# Designing a minibinder against a universal stress protein

The target is a universal stress protein from the Pseudomonas aeruginosa group, possibly just one domain of it. The site is a patch of helices and loops rich in methionine and aromatic side chains.

Target sequence: MVRNAKIPVLRAAGAPEEEYRRVLLALDFSPTSTRAVQMAGQLGFLDAASLTALHAFEPFAKGMMRYSGIKEDRVEHYVDQEELKANVELRDYVAGLGLGREDIQLRVGEGLPINVIMTEVRRQAPQLTVLGTQGLTGFRRALIGSVAEAALGDLPCDVLAVPPKRD

Starting 76-residue minibinder: GRIDLEYERTDDPDIARVRVNDQVVEVKSPEIVRVEAGDPPVLLRLRDGILKVPILAGDDVTPVRLRPGDSPTVDV

Nothing here is measured: the structures are predicted, and every verdict on binding is computed from their interfaces. Each mutant is built on the best design so far, called the baseline, and compared with it. Mutations always refer to the binder.

## The face over the target's Phe60 and Met64

Q: Is I32T + P54A + V64Y predicted to make the binder less effective?

A: Yes, far less. In the baseline, binder Ile32 rests on target Met64 and Tyr67, binder Pro54 on target Phe60, Ala61 and Met64, and binder Val64 grazes Phe60. The mutant has no reliable placement, so its contacts cannot be read.

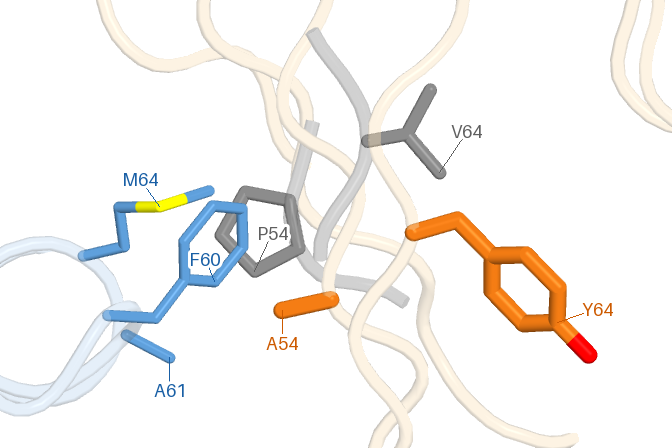
P54A + V64Y beside target Phe60, Ala61 and Met64, with old side chains gray, new ones orange and target residues blue. Here and below, any dashes link polar atoms that lie close in one sampled model; some don't hold up in repeat predictions, and the text doesn't count them.

Q: Does I32T + V61T + P63T strengthen predicted binding?

A: No, it gets much weaker. Binder Val61 normally lies against target Met65 and Tyr78, and binder Pro63 against target Phe60. Three nonpolar side chains gain hydroxyls at once, and no convincing complex emerges.

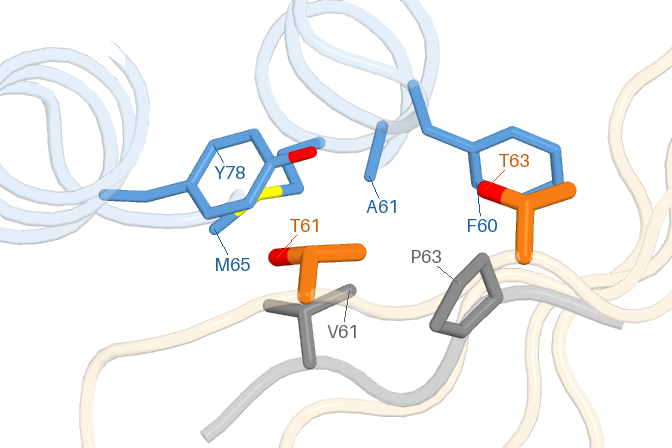
V61T + P63T overlaid on the baseline pose, near target Phe60, Met65 and Tyr78.

Q: Does P41R + P63T + V64Y make a better binder in the model?

A: No, a far worse one, with an uncertain position. Binder Pro41 has no lasting target contact, while the other two sit by target Phe60. Replacing two prolines might loosen the backbone, but the contacts identify no cause.

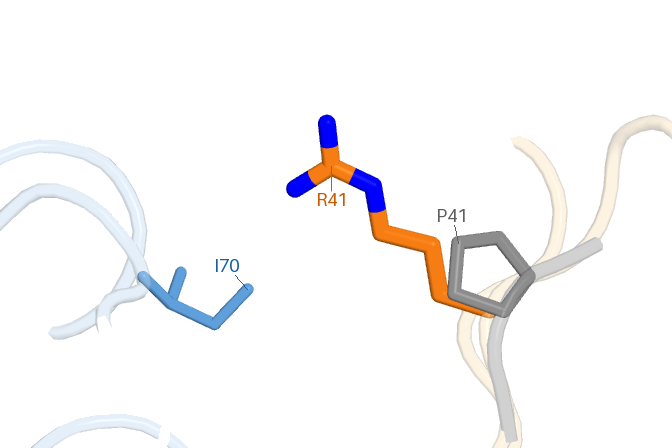
P41R overlaid on the baseline pose, near target Ile70.

Q: Would P41R + K52Y + V64Y likely compromise the predicted hold?

A: Yes, severely. The baseline's Lys52 hydrogen-bonds to the backbone of target Phe60 and leans on Phe60 and Met64. The mutant docks unreliably, and the three changes cannot be separated.

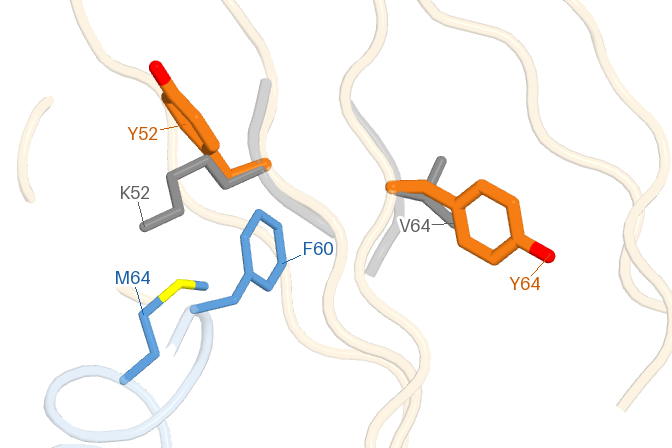
K52Y + V64Y overlaid on the baseline pose, near target Phe60 and Met64.

## Between the target's Met65 and Tyr78

Q: Is V61T alone predicted to make the binder less effective?

A: Yes, far less, with no dependable pose. Threonine is shaped like valine but trades a methyl for a hydroxyl. In this baseline, that hydroxyl may sit by target Met65 and Tyr78 without a compensating hydrogen bond.

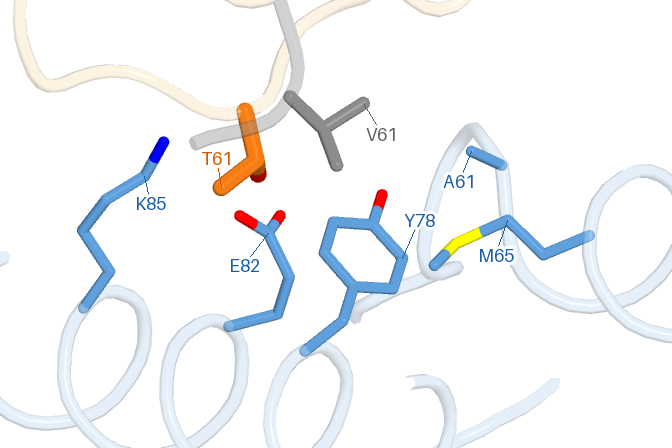
V61T overlaid on the baseline pose, near target Met65, Tyr78 and Lys85.

## Along the target from Phe60 to Ile70

Q: Does I32Q + K52V + P54S strengthen predicted binding?

A: No, it weakens greatly, and the placement becomes doubtful. All three original residues touch target Met64. Two turn polar and the other shortens, plausibly leaving that methionine poorly covered.

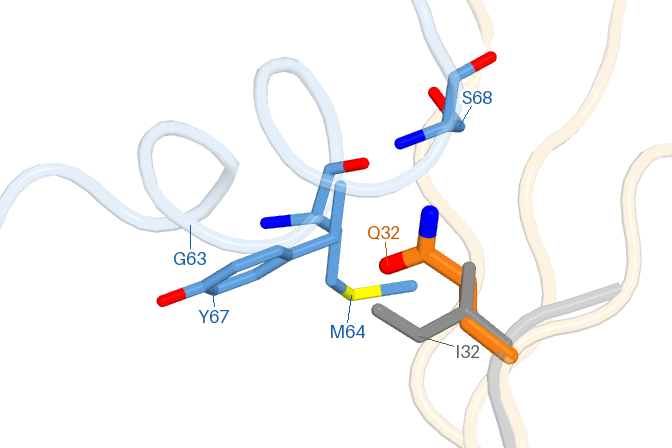
I32Q overlaid on the baseline pose, near target Met64, Tyr67 and Ser68.

Q: Does R34K + L56M + R65G make a better binder in the model?

A: No, a much worse one, lacking a settled pose. In the baseline, binder Arg34 hydrogen-bonds to the target's Ser68 backbone, while binder Leu56 and Arg65 touch target Ile70 and Phe60, respectively. Lysine has less reach than arginine, and glycine offers no side chain, so either could contribute.

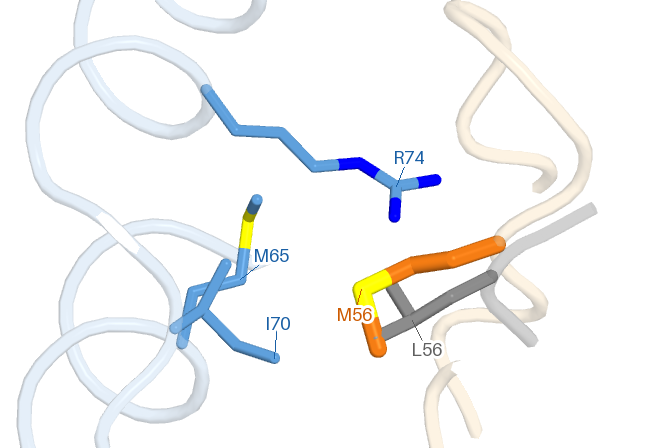
L56M near target Met65, Ile70 and Arg74.

Q: Would I32A + P54L + L56V likely compromise the predicted hold?

A: Yes, badly, and no trustworthy complex forms. The side chains stay nonpolar, but shrink beside target Tyr67 and Ile70 and grow beside target Ala61. Shape may matter as much as greasiness.

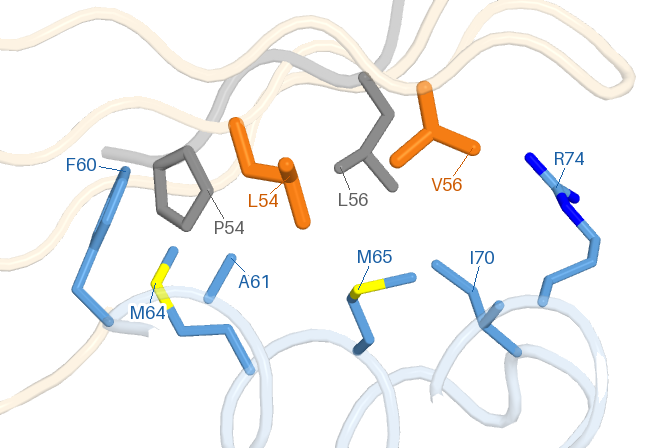
P54L + L56V near target Phe60, Ala61, Met64 and Ile70.

Q: Is L43M + L56I + R65Q predicted to make the binder less effective?

A: Yes, far less. Binder Leu43 normally spans target Met64, Met65 and Ser68. Both leucine swaps preserve size while altering shape, but the mutant's position is too uncertain to reveal what goes amiss.

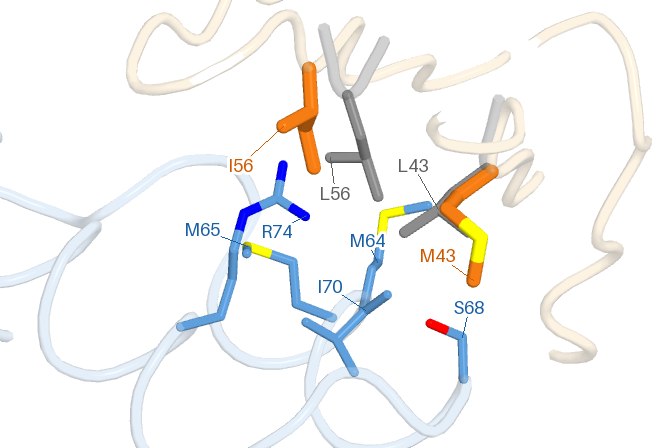
L43M + L56I overlaid on the baseline pose, near target Met64, Met65, Ser68 and Ile70.

## The binder's sixth and seventh strands

Q: Does R34M + V61I + P63M strengthen predicted binding?

A: No, it becomes far weaker, without a credible pose. Methionine cannot reproduce binder Arg34's hydrogen bond to target Ser68, and the other mutations add bulk by target Tyr78 and Phe60. Any of these might be responsible.

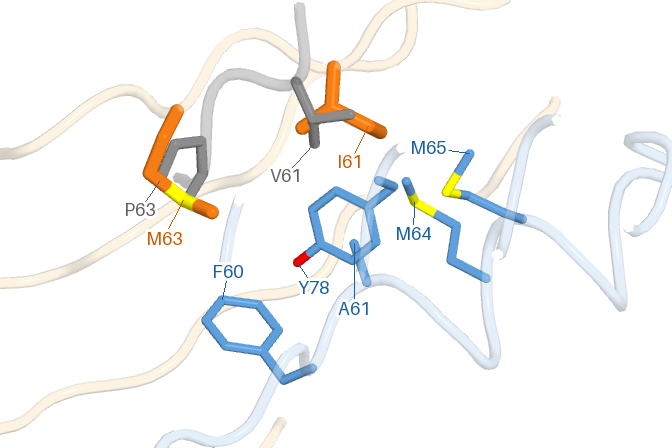
V61I + P63M near target Phe60, Met65 and Tyr78.

Q: Does K52R + P54D + P63N make a better binder in the model?

A: No, a far worse one that docks ambiguously. All three original residues touch target Phe60. Burying aspartate's charge against such a nonpolar surface would be costly, though that change is not isolated.

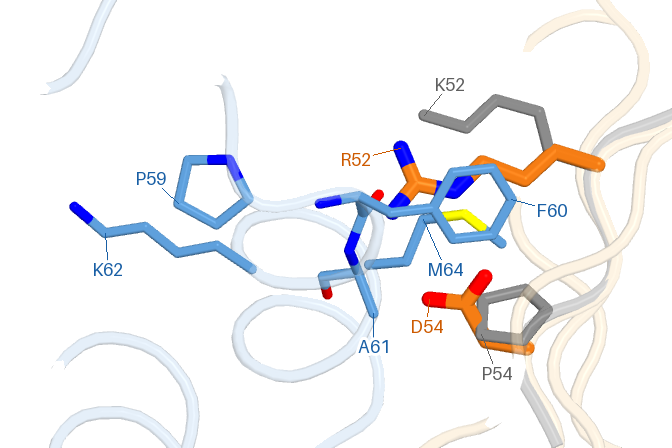
K52R + P54D overlaid on the baseline pose, near target Phe60, Ala61 and Met64.

Q: Would K52E + D60E + V61I likely compromise the predicted hold?

A: Yes, greatly, leaving no reliable pose. Glutamate cannot donate binder Lys52's hydrogen bond to the target backbone. Binder Asp60, which only brushes target Arg74, lengthens, and binder Val61 grows. The cause remains unresolved.

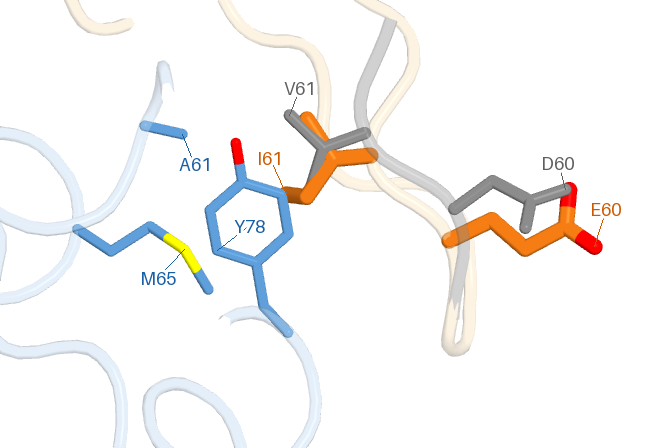
D60E + V61I near target Ala61, Met65 and Tyr78.

Q: Is P54A + P63T + V64Y predicted to make the binder less effective?

A: No, more effective, and this becomes the baseline. Binder Ala54 only skims target Ala61 and Met64, where proline pressed closely. Binder Thr63 keeps the contact with target Phe60, and binder Tyr64 still just grazes it. Binder Lys52 loses its hydrogen bond and its contact with target Met64.

These contacts do not explain the gain. Each mutation has already appeared in a much poorer mutant, so the combination evidently matters.

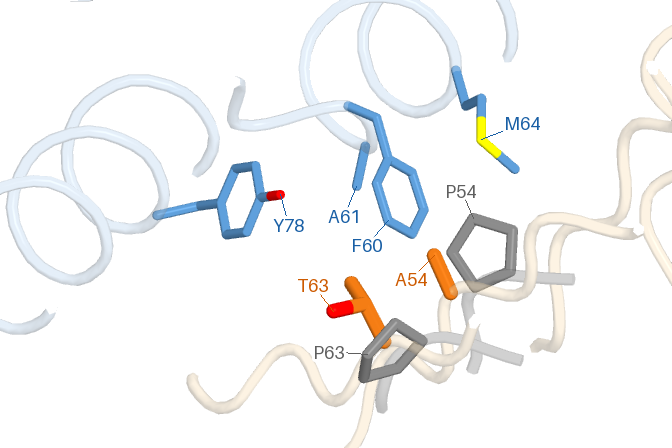
P54A + P63T near target Phe60, Ala61, Met64 and Tyr78.

## The flanks of the target's Met64

Q: Does I32T strengthen the new baseline's predicted binding?

A: No, it gets far weaker. The binder adopts a different pose, with its Thr32 on target Phe60, whereas Ile32 lay on target Met64 and Tyr67. Threonine, glutamine and alanine here all accompany large losses, suggesting that a sizeable nonpolar side chain helps set the orientation.

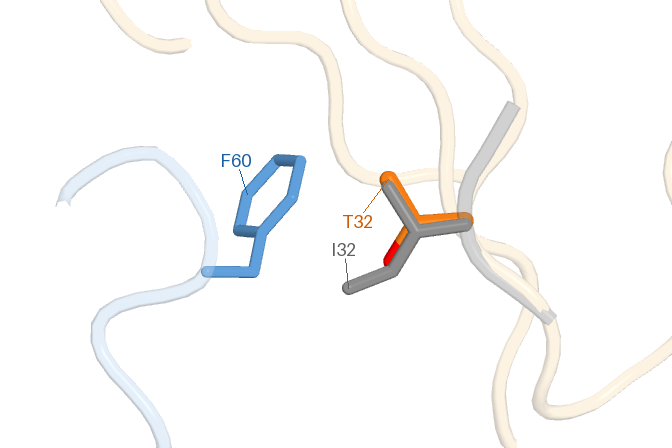
I32T near target Phe60, with the baseline binder overlaid on the new pose.

Q: Does K52Y make a better binder in the model?

A: Yes, it does, and it is carried forward. Binder Lys52 is by now only resting against target Phe60, and tyrosine keeps that contact, plausibly with a better ring-to-ring fit. K52Y fared badly in the earlier triple mutant, where its companions differed and lysine still had a hydrogen bond to lose.

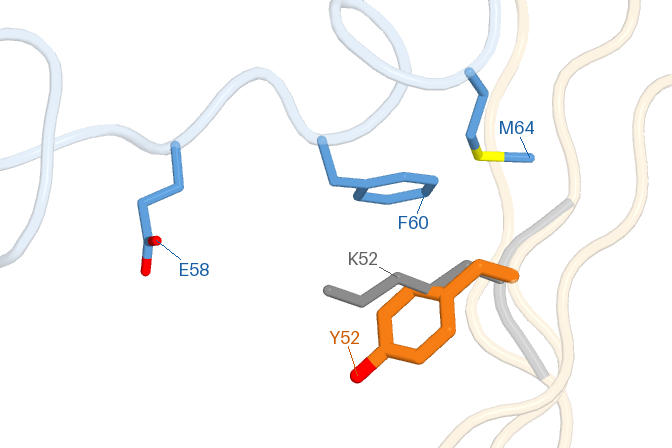
K52Y near target Glu58, Phe60 and Met64.

Q: Would L44I + Y52W + L56I likely compromise the predicted hold?

A: Yes, severely, and the docking turns uncertain. In the baseline, binder Leu44 brushes target Met64, binder Tyr52 meets target Phe60, and binder Leu56 touches target Met65 and Ile70. Tryptophan may be too bulky, or branching near the backbone may spoil the leucines' fit.

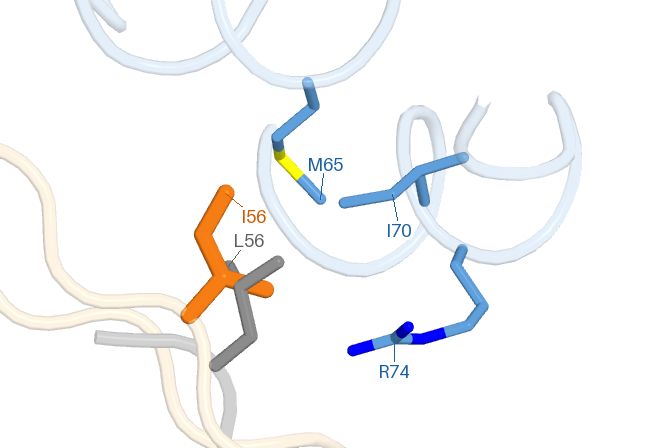
L56I near target Met65, Ile70 and Arg74.

## The binder's fifth and seventh strands

Q: Is P40V + D60N + V61T predicted to make the binder less effective?

A: No, more effective, and all three are kept. Binder Val40, like the proline before it, makes no lasting target contact. Binder Asn60 hydrogen-bonds through its backbone to target Arg74, where Asp60 had no steady contact. Binder Thr61 gives up valine's contact with target Met65, stays on Tyr78 and also hydrogen-bonds to Arg74. Nearby, binder Asp59 now rests on target His77 and makes a backbone hydrogen bond to it.

V61T alone was very damaging in the starting design. Here threonine has a polar partner, which may explain the difference, though no single mutation can claim the gain.

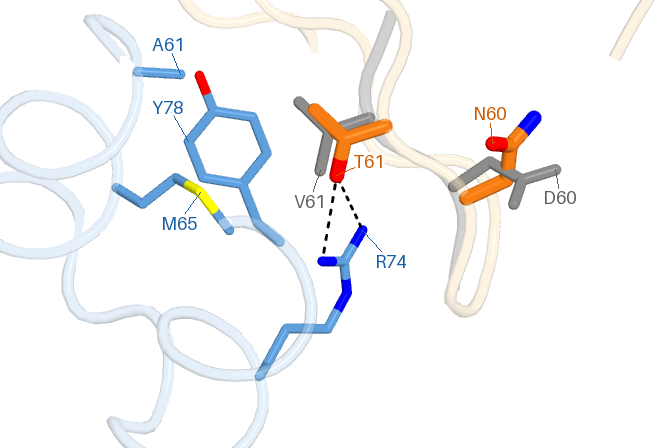
D60N + V61T near target Met65, Arg74 and Tyr78.

## The whole interface

The best design carries P40V + K52Y + P54A + D60N + V61T + P63T + V64Y. It is predicted to bind far better than the start, and its interface is modelled with confidence.

Final sequence: GRIDLEYERTDDPDIARVRVNDQVVEVKSPEIVRVEAGDVPVLLRLRDGILYVAILAGDNTTTYRLRPGDSPTVDV

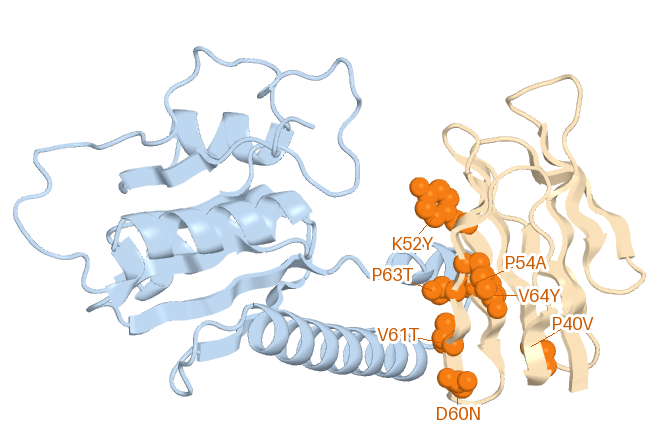
The final complex, with the target pale blue, the binder pale orange and side chains changed from the start as orange spheres.

The predictions favor nonpolar cover for the target's Met64, Met65, Tyr67 and Ile70, supplied by binder Ile32, Leu43 and Leu56, with binder Arg45 also against Met64. Target Phe60 is best served by tyrosine at binder position 52, alongside binder Thr63 and Arg65, in a design with a small alanine at 54.

At the polar edges, they favor keeping binder Arg34's bond to the target's Ser68 backbone, and engaging target Arg74 and His77 through the backbone of binder residues 58 to 60 and the hydrogen bond from binder Thr61.

They argue against shrinking binder Ile32 or making it polar, and against threonine at 61 without a hydrogen-bond partner. Replacing binder Arg34, Leu43 or Leu56, or putting an acid at 52 or 54, also looks risky, though these changes were tested only in combinations.